Mutational analysis of a nanobody designed against a viral ribosome-associated inhibitor

The target is a viral ribosome-associated inhibitor, with the sequence: MINIQGINLDVTDALREHVEHCAAKLNKFNTKNDLNLKVNLTVTAKDTFDVDVIVVGKSITGSAASDNMYDAITVAFENVETILSRHKGKELAKRHQKIDLTESDE

The starting nanobody, numbered sequentially along its chain, is: EVQLVESGGGLVRAGGSLRLSCAASLRTLSNSNYYVGWFRQDPGKEREFVAAIFSNDDSTSYPDSVKGRFTISKDNARNAVYLQMNNLKPEDTAVYYCAVFVRDPRGLKFDQYWGQGTQVTVSS

Co-folded model of the target and the binder:
């Protein structure tokens, strides 16, 4: 499920279609049908576009900025894909996981 | 820096209700893009998403397992985020964690801040 929010812009059908196209690259991480995305499309200044892609259930965020909104969307999703490929290591590498190898019942 | 303290957990019978609170420095974040999430974890299981609220539009998100039963809300004046849990079931038993995700104004990332958790136990 993808929730798209425009900040200082209207989300057109073309932008929505592009977001959905980029999100399709994340389908390999959606094996439990639990991938929920919040996508913020922001105009912050003249010709300055920020995109945040938030994987709500996995505590993962990818962001990008560009002078072209479509490019910012693409890069933000690429950043999320990279993080999802590695997110298991980051969450498991919290100091409790590394220290707590002896805590089998926690 | 954001500091988080959860409260409101406890023992409740199935069908009952609880309200969890997360004391968070929301006024410090008033000019920031952030979101707050509730997560839960049973021993031996993966952490599960429960609810989120986004600062920019106050939109909310819930998984199907709690949709219609749980409600997240925030009160900036009280520096608090709440999770109202209704029609509780034994499978809702878990440690519940509050987390705040804050967009770094200098970068293209969100910093994460986690509470220490509060136990919720639902007896049949």
């Amino acid at each position: 499920m993808i929730n798209i929010q425009g900040i200082n812009l209207d989300v057109t059908d073309a932008l929505r279609e592009h977001v959905e196209h980029c999100a399709a690259k994340l389908n390999k991480f959606n094996t439990k049908n639990d991938l929920n995305l919040k996508v913020n499309l922001t105009v912050t200044a003249k010709d300055t576009f920020d995109v945040d892609v938030i994987v709500v259930g996995k505590s993962i965020t990818g962001s990008a900025a560009s002078d072209n909104m479509y490019d910012a969307i693409t890069v933000a999703f690429e950043n999320v894909e990279t993080i999802l490929s590695r997110h298991k290591g980051k969450e498991l590498a919290k100091r409790h996981q590394k220290i707590d190898l002896t805590e089998s019942d926690e | 820096e954001v500091q988080l303290v959860e409260s409101g957990g406890g023992l409740v019978r199935a069908g009952g209700s609880l309200r969890l609170s997360c004391a968070a420095s929301l006024r410090t974040l008033s000019n920031s893009n952030y979101y707050v999430g509730w997560f839960r974890q049973d021993p031996g299981k993966e952490r599960e998403f429960v609810a989120a609220i986004f600062s920019n539009d106050d939109s909310t998100s819930y998984p199907d397992s709690v949709k219609g039963r749980f409600t997240i809300s925030k009160d900036n004046a009280r520096n608090a985020v709440y999770l109202q849990m209704n029609n509780l079931k034994p499978e809702d038993t878990a440690v519940y964690y509050c987390a705040v995700f804050v967009r770094d104004p200098r970068g293209l990332k969100f910093d994460q801040y986690w509470g220490q958790g509060t136990q919720v136990t639902v007896s049949s």

All complexes described here are computed models, and the binding outcomes drawn from them are predictions rather than measurements.

Round 1 tests F110R in the binder's CDR3, where phenylalanine rests against target residues D52, I54 and T61. If this mutation is applied, predicted binding drops sharply. The variant cannot be placed reliably on the target. Although arginine could in principle pair with D52, it probably cannot replace a flat ring against I54 and T61.

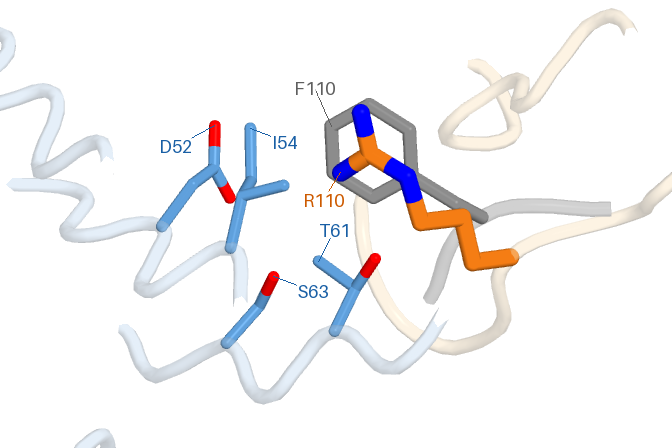
F110R beside target D52, I54 and T61, with the old side chain in gray, the new one in orange and target residues in blue. Only one of the repeated predictions is pictured each time, with dashes for its possible hydrogen bonds; the discussion ignores those that don't recur across predictions.

Round 2 tests Y35A, removing a CDR1 ring that contacts target I54. When it is introduced into the baseline, modelled binding is greatly weakened. No dependable binding orientation emerges, and a methyl group is presumably too short to cover the isoleucine.

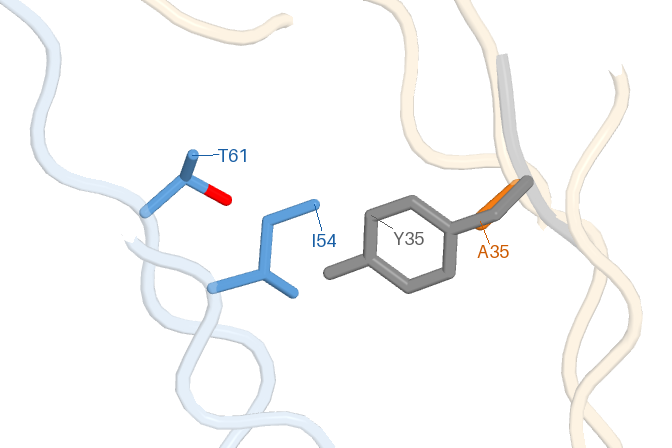
Y35A overlaid on the baseline pose, with target I54 and T61.

Round 3 tests F54I in CDR2, where the binder's phenylalanine lies against target K38 and V56. Edited this way, the binder is expected to bind far less strongly. Its placement is uncertain, but a branched side chain may fit poorly where a ring meets valine and the hydrocarbon stem of lysine.

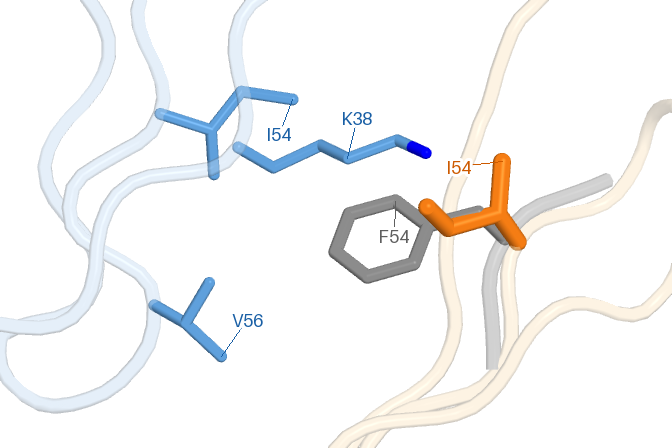
F54I overlaid on the baseline pose, with target K38, I54 and V56.

Round 4 tests F54L at the same contact with target K38 and V56. Following this mutation, the predicted complex is much less stable and has no well-defined arrangement. Leucine is hydrophobic and branches farther from the backbone than isoleucine, so the shared problem appears to be loss of the ring.

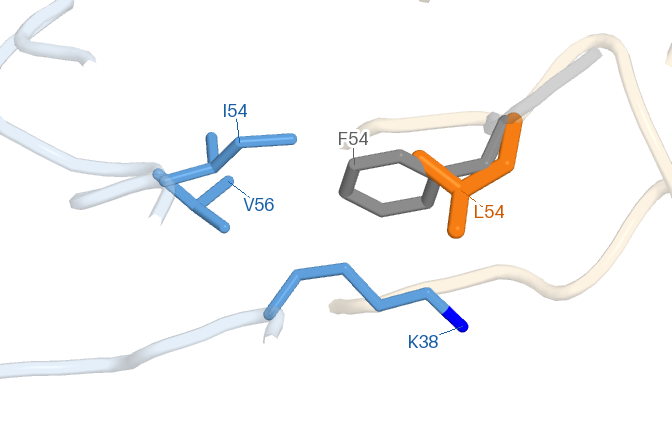
F54L overlaid on the baseline pose, with target K38, I54 and V56.

Round 5 tests Y35L, placing an aliphatic side chain where the binder's tyrosine meets target I54. Against the baseline, it is predicted to lose on binding by a wide margin. The model offers no trustworthy contacts. Leucine supplies more bulk than alanine, yet apparently lacks the reach or shape of tyrosine.

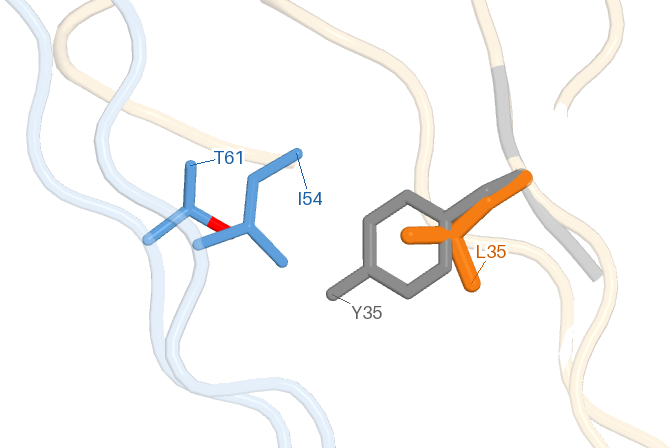
Y35L overlaid on the baseline pose, with target I54 and T61.

Round 6 tests F54K, exchanging the ring beside target K38 and V56 for a flexible, positive side chain. Next to the baseline, the variant is computed to bind far worse, with no reliable pose. Repulsion from K38 may contribute, but the uncharged replacements also fare badly, which points again to the missing ring.

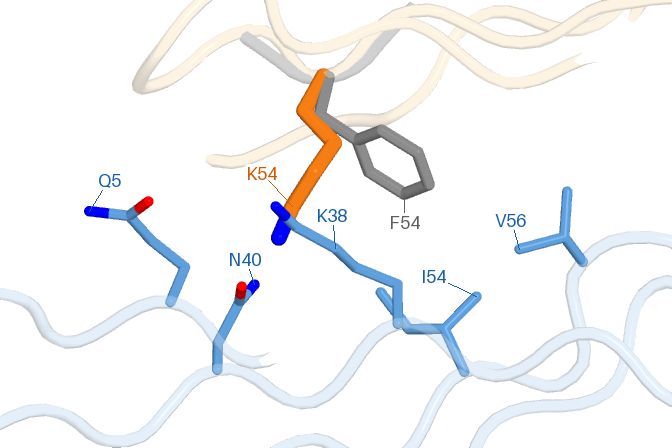
F54K overlaid on the baseline pose, with target residues including K38, I54 and V56.

Round 7 tests R103T in CDR3, where arginine lies against target D52 and forms a salt bridge with it. If the mutation is applied, predicted binding goes down. T103 contacts target I54 instead, and the binder shifts: its Y35 reaches target V56 and hydrogen-bonds to the G57 backbone, while its F101 gains a contact with G57 and its F49 loses one. These additions seem insufficient to repay the lost charge pair.

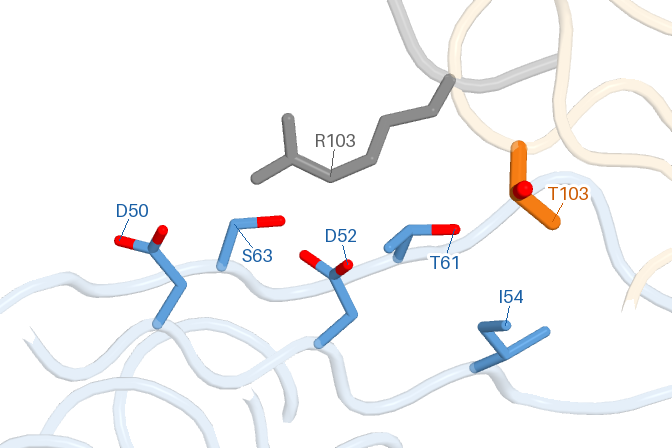
R103T with target residues including D50, D52 and I54.

Round 8 tests N56T in CDR2, where asparagine hydrogen-bonds to target N40. When it is introduced, modelled binding improves, and the variant becomes the baseline. T56 hydrogen-bonds to target Q5 through both backbone and side chain and rests against target I7, while binder S59 gains a hydrogen bond to target N3. Threonine probably suits this strand because it offers both a hydroxyl for glutamine and a methyl for isoleucine.

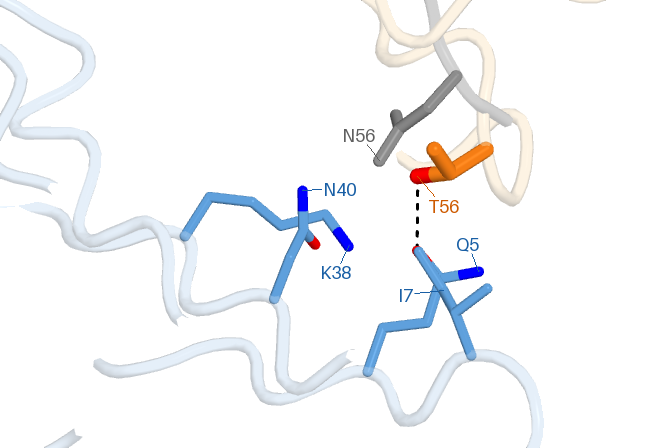
N56T with target Q5, I7, K38 and N40.

Round 9 tests F101Y, adding a hydroxyl to a CDR3 ring that contacts target S59. With this edit, the binder is expected to bind more strongly, and N56T+F101Y becomes the baseline. Y101 keeps the contact and adds a hydrogen bond to that serine, and binder F39 settles against target G57, as it does in the starting design. The likely benefit is a new polar interaction that costs no ring packing.

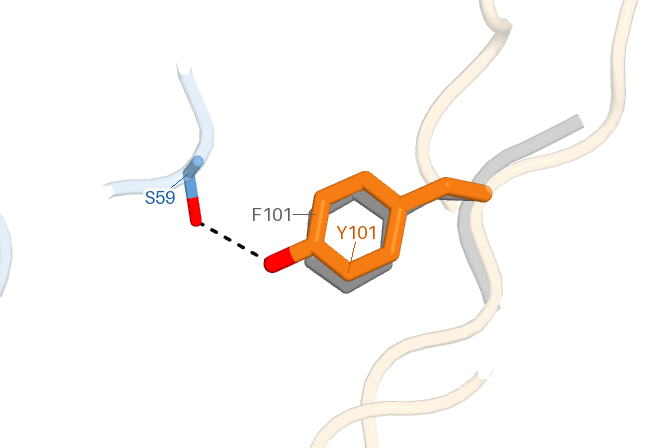
F101Y beside target S59, with the previous binder overlaid on the new pose.

Round 10 tests R103H, replacing an arginine that now forms salt bridges with both target D50 and D52. Following the mutation, the predicted complex is much less stable, and its geometry is unresolved. Histidine, like threonine, is shorter than arginine and is largely uncharged at neutral pH, so it probably cannot engage the acidic pair.

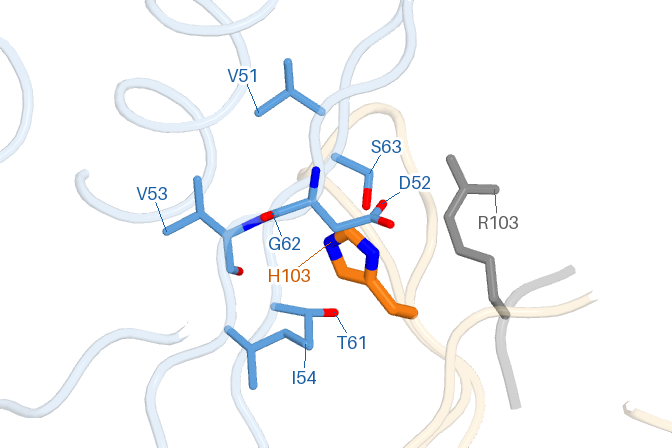
R103H overlaid on the baseline pose, with target residues including D52, I54 and T61.

Round 11 tests F110Y on the binder ring that covers target D52, I54 and T61. Against the baseline, it likely loses on predicted binding. Y110 retains all three contacts and adds a hydrogen bond to D52. Binder S59 also gains one to target K38, and binder E46 no longer sits near the like-charged target E91. These contacts do not explain the loss, although burying a hydroxyl may carry a cost.

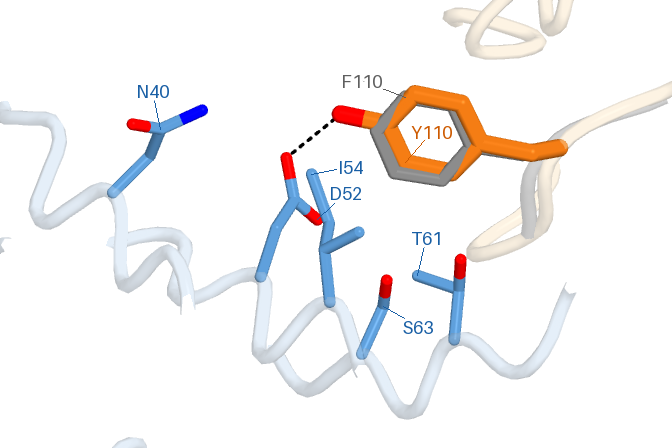
F110Y with target residues including D52, I54 and T61.

Round 12 applies F110R to the N56T+F101Y baseline, in which F110 still meets target D52, I54 and T61. Next to that baseline, the variant is computed to bind far worse and again lacks a credible placement. The two retained mutations apparently cannot compensate for removing this ring.

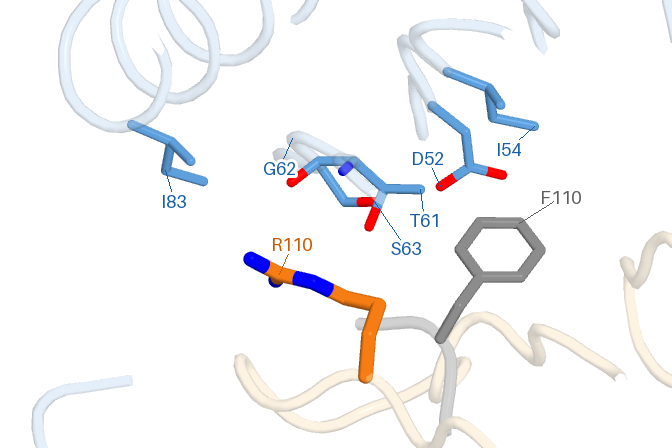
F110R overlaid on the baseline pose, with target residues including D52, I54, T61 and I83.

Round 13 tests Q112E in CDR3, where glutamine hydrogen-bonds to the backbone of target S59. If it is applied, predicted binding goes down. E112 still forms a hydrogen bond with that serine, but the binder adopts a different orientation. Glutamate lacks the amide's hydrogen-bond donor, which may be needed for the original backbone contact.

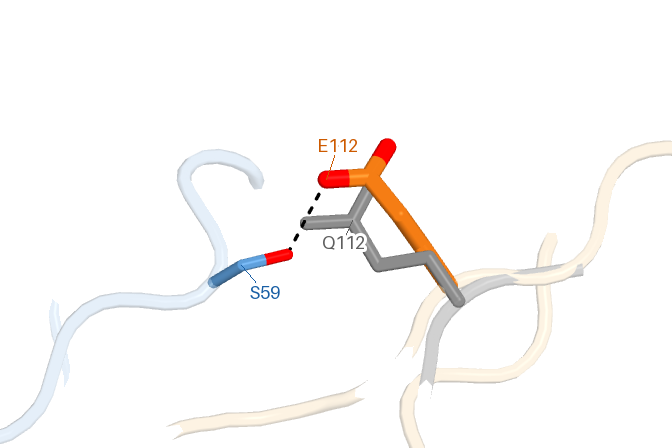
Q112E beside target S59, with the baseline overlaid on the new pose.

Round 14 tests L108I in CDR3, where leucine lies across target S63, A64 and A65. When it is introduced, modelled binding is greatly weakened. I108 only grazes target T61, the binder shifts, and its T56 loses both hydrogen bonds to target Q5. Separation of binder E46 from target E91 does not offset this. Moving the branch toward the backbone probably spoils a close fit, with effects that reach CDR2.

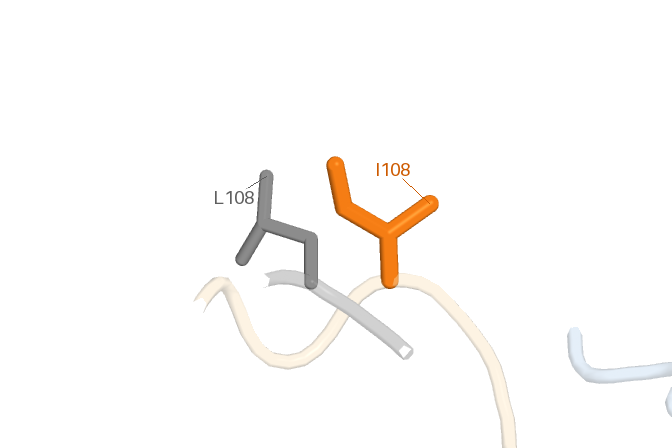
L108I, with the baseline overlaid on the new pose and no target residue near enough to draw.

Round 15 tests F110S, putting a small polar residue in place of the ring on target D52, I54 and T61. So edited, the binder is expected to bind far less strongly. No convincing pose results, and serine presumably leaves most of this patch uncovered.

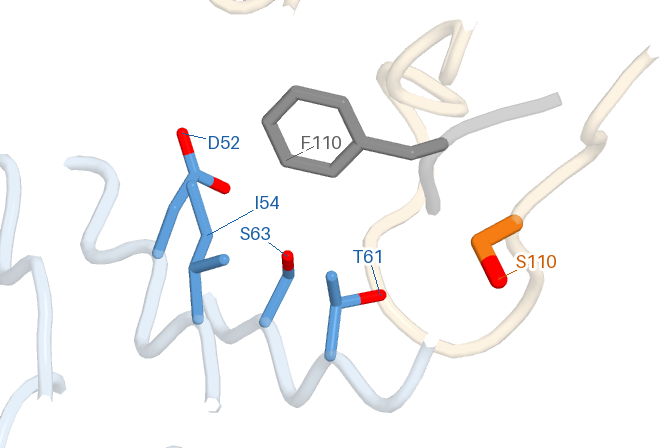
F110S overlaid on the baseline pose, with target D52, I54, T61 and S63.

Round 16 tests Y35I, replacing a tyrosine that now contacts both target I54 and T61. Following the mutation, the predicted complex is much less stable, and its contacts cannot be assigned with confidence. Together with alanine and leucine, isoleucine suggests that nonpolar character alone is insufficient here, although none of them separates the role of the ring from that of its hydroxyl.

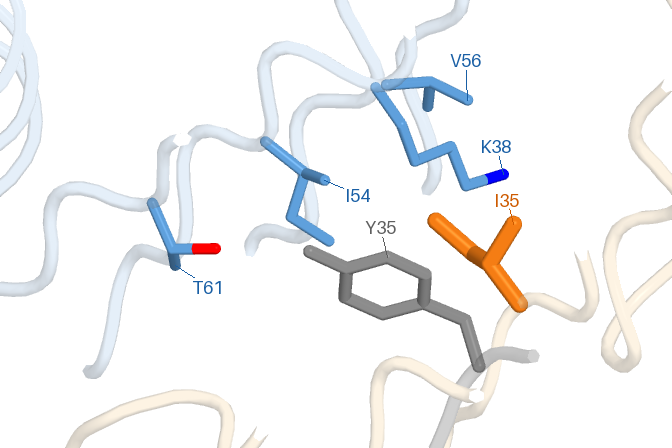
Y35I with target K38, I54, V56 and T61.

Round 17 tests Q112A, removing the amide that bonds to the backbone of target S59. Against the baseline, it is predicted to lose on binding. A112 makes only marginal contact with that serine, and the binder sits differently. As with glutamate, the change suggests that the backbone hydrogen bond helps set the orientation.

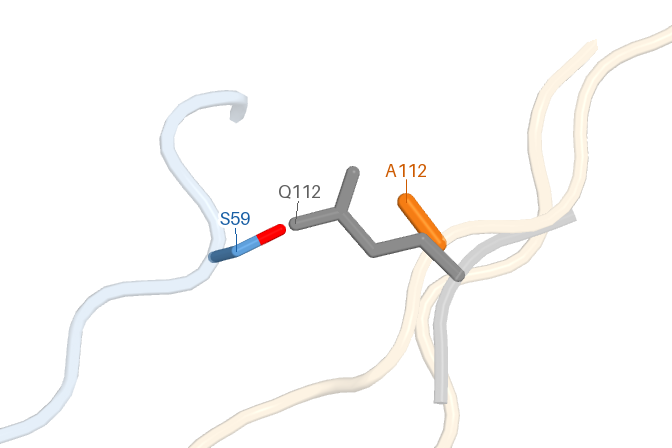
Q112A beside target S59, with the baseline overlaid on the new pose.

The best design overall is N56T+F101Y. It is predicted to bind far better than the starting nanobody, with moderate confidence in the modelled interface.

Its sequence is: EVQLVESGGGLVRAGGSLRLSCAASLRTLSNSNYYVGWFRQDPGKEREFVAAIFSTDDSTSYPDSVKGRFTISKDNARNAVYLQMNNLKPEDTAVYYCAVYVRDPRGLKFDQYWGQGTQVTVSS

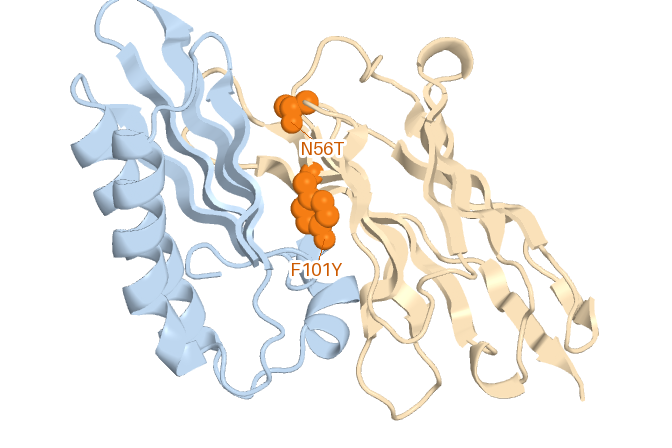
The final complex, with the target in pale blue, the binder in pale orange and the N56T and F101Y side chains as orange spheres.

The predictions favor a binder that places aromatic side chains around target I54. Binder Y35 covers I54 and T61, binder F54 covers K38, I54 and V56, and binder F110 covers D52, I54 and T61. Every nonaromatic replacement tried at these positions causes a large predicted loss, and even tyrosine is worse than phenylalanine at position 110. Shape also appears decisive at binder position 108, where leucine is strongly preferred to isoleucine against target S63 to A65.

Around this core, the models favor closely matched polar groups on the binder: arginine at 103 for target D50 and D52, glutamine at 112 for the backbone of target S59, tyrosine at 101 to contact and hydrogen-bond to that serine, and threonine at 56 for target Q5 and I7. They argue against replacing the core rings with small, aliphatic or charged residues, moving the branch at 108, or giving up the charge at 103 or the amide at 112. An added hydroxyl is favored at 101 but not at 110, so an extra hydrogen bond does not by itself ensure better predicted binding.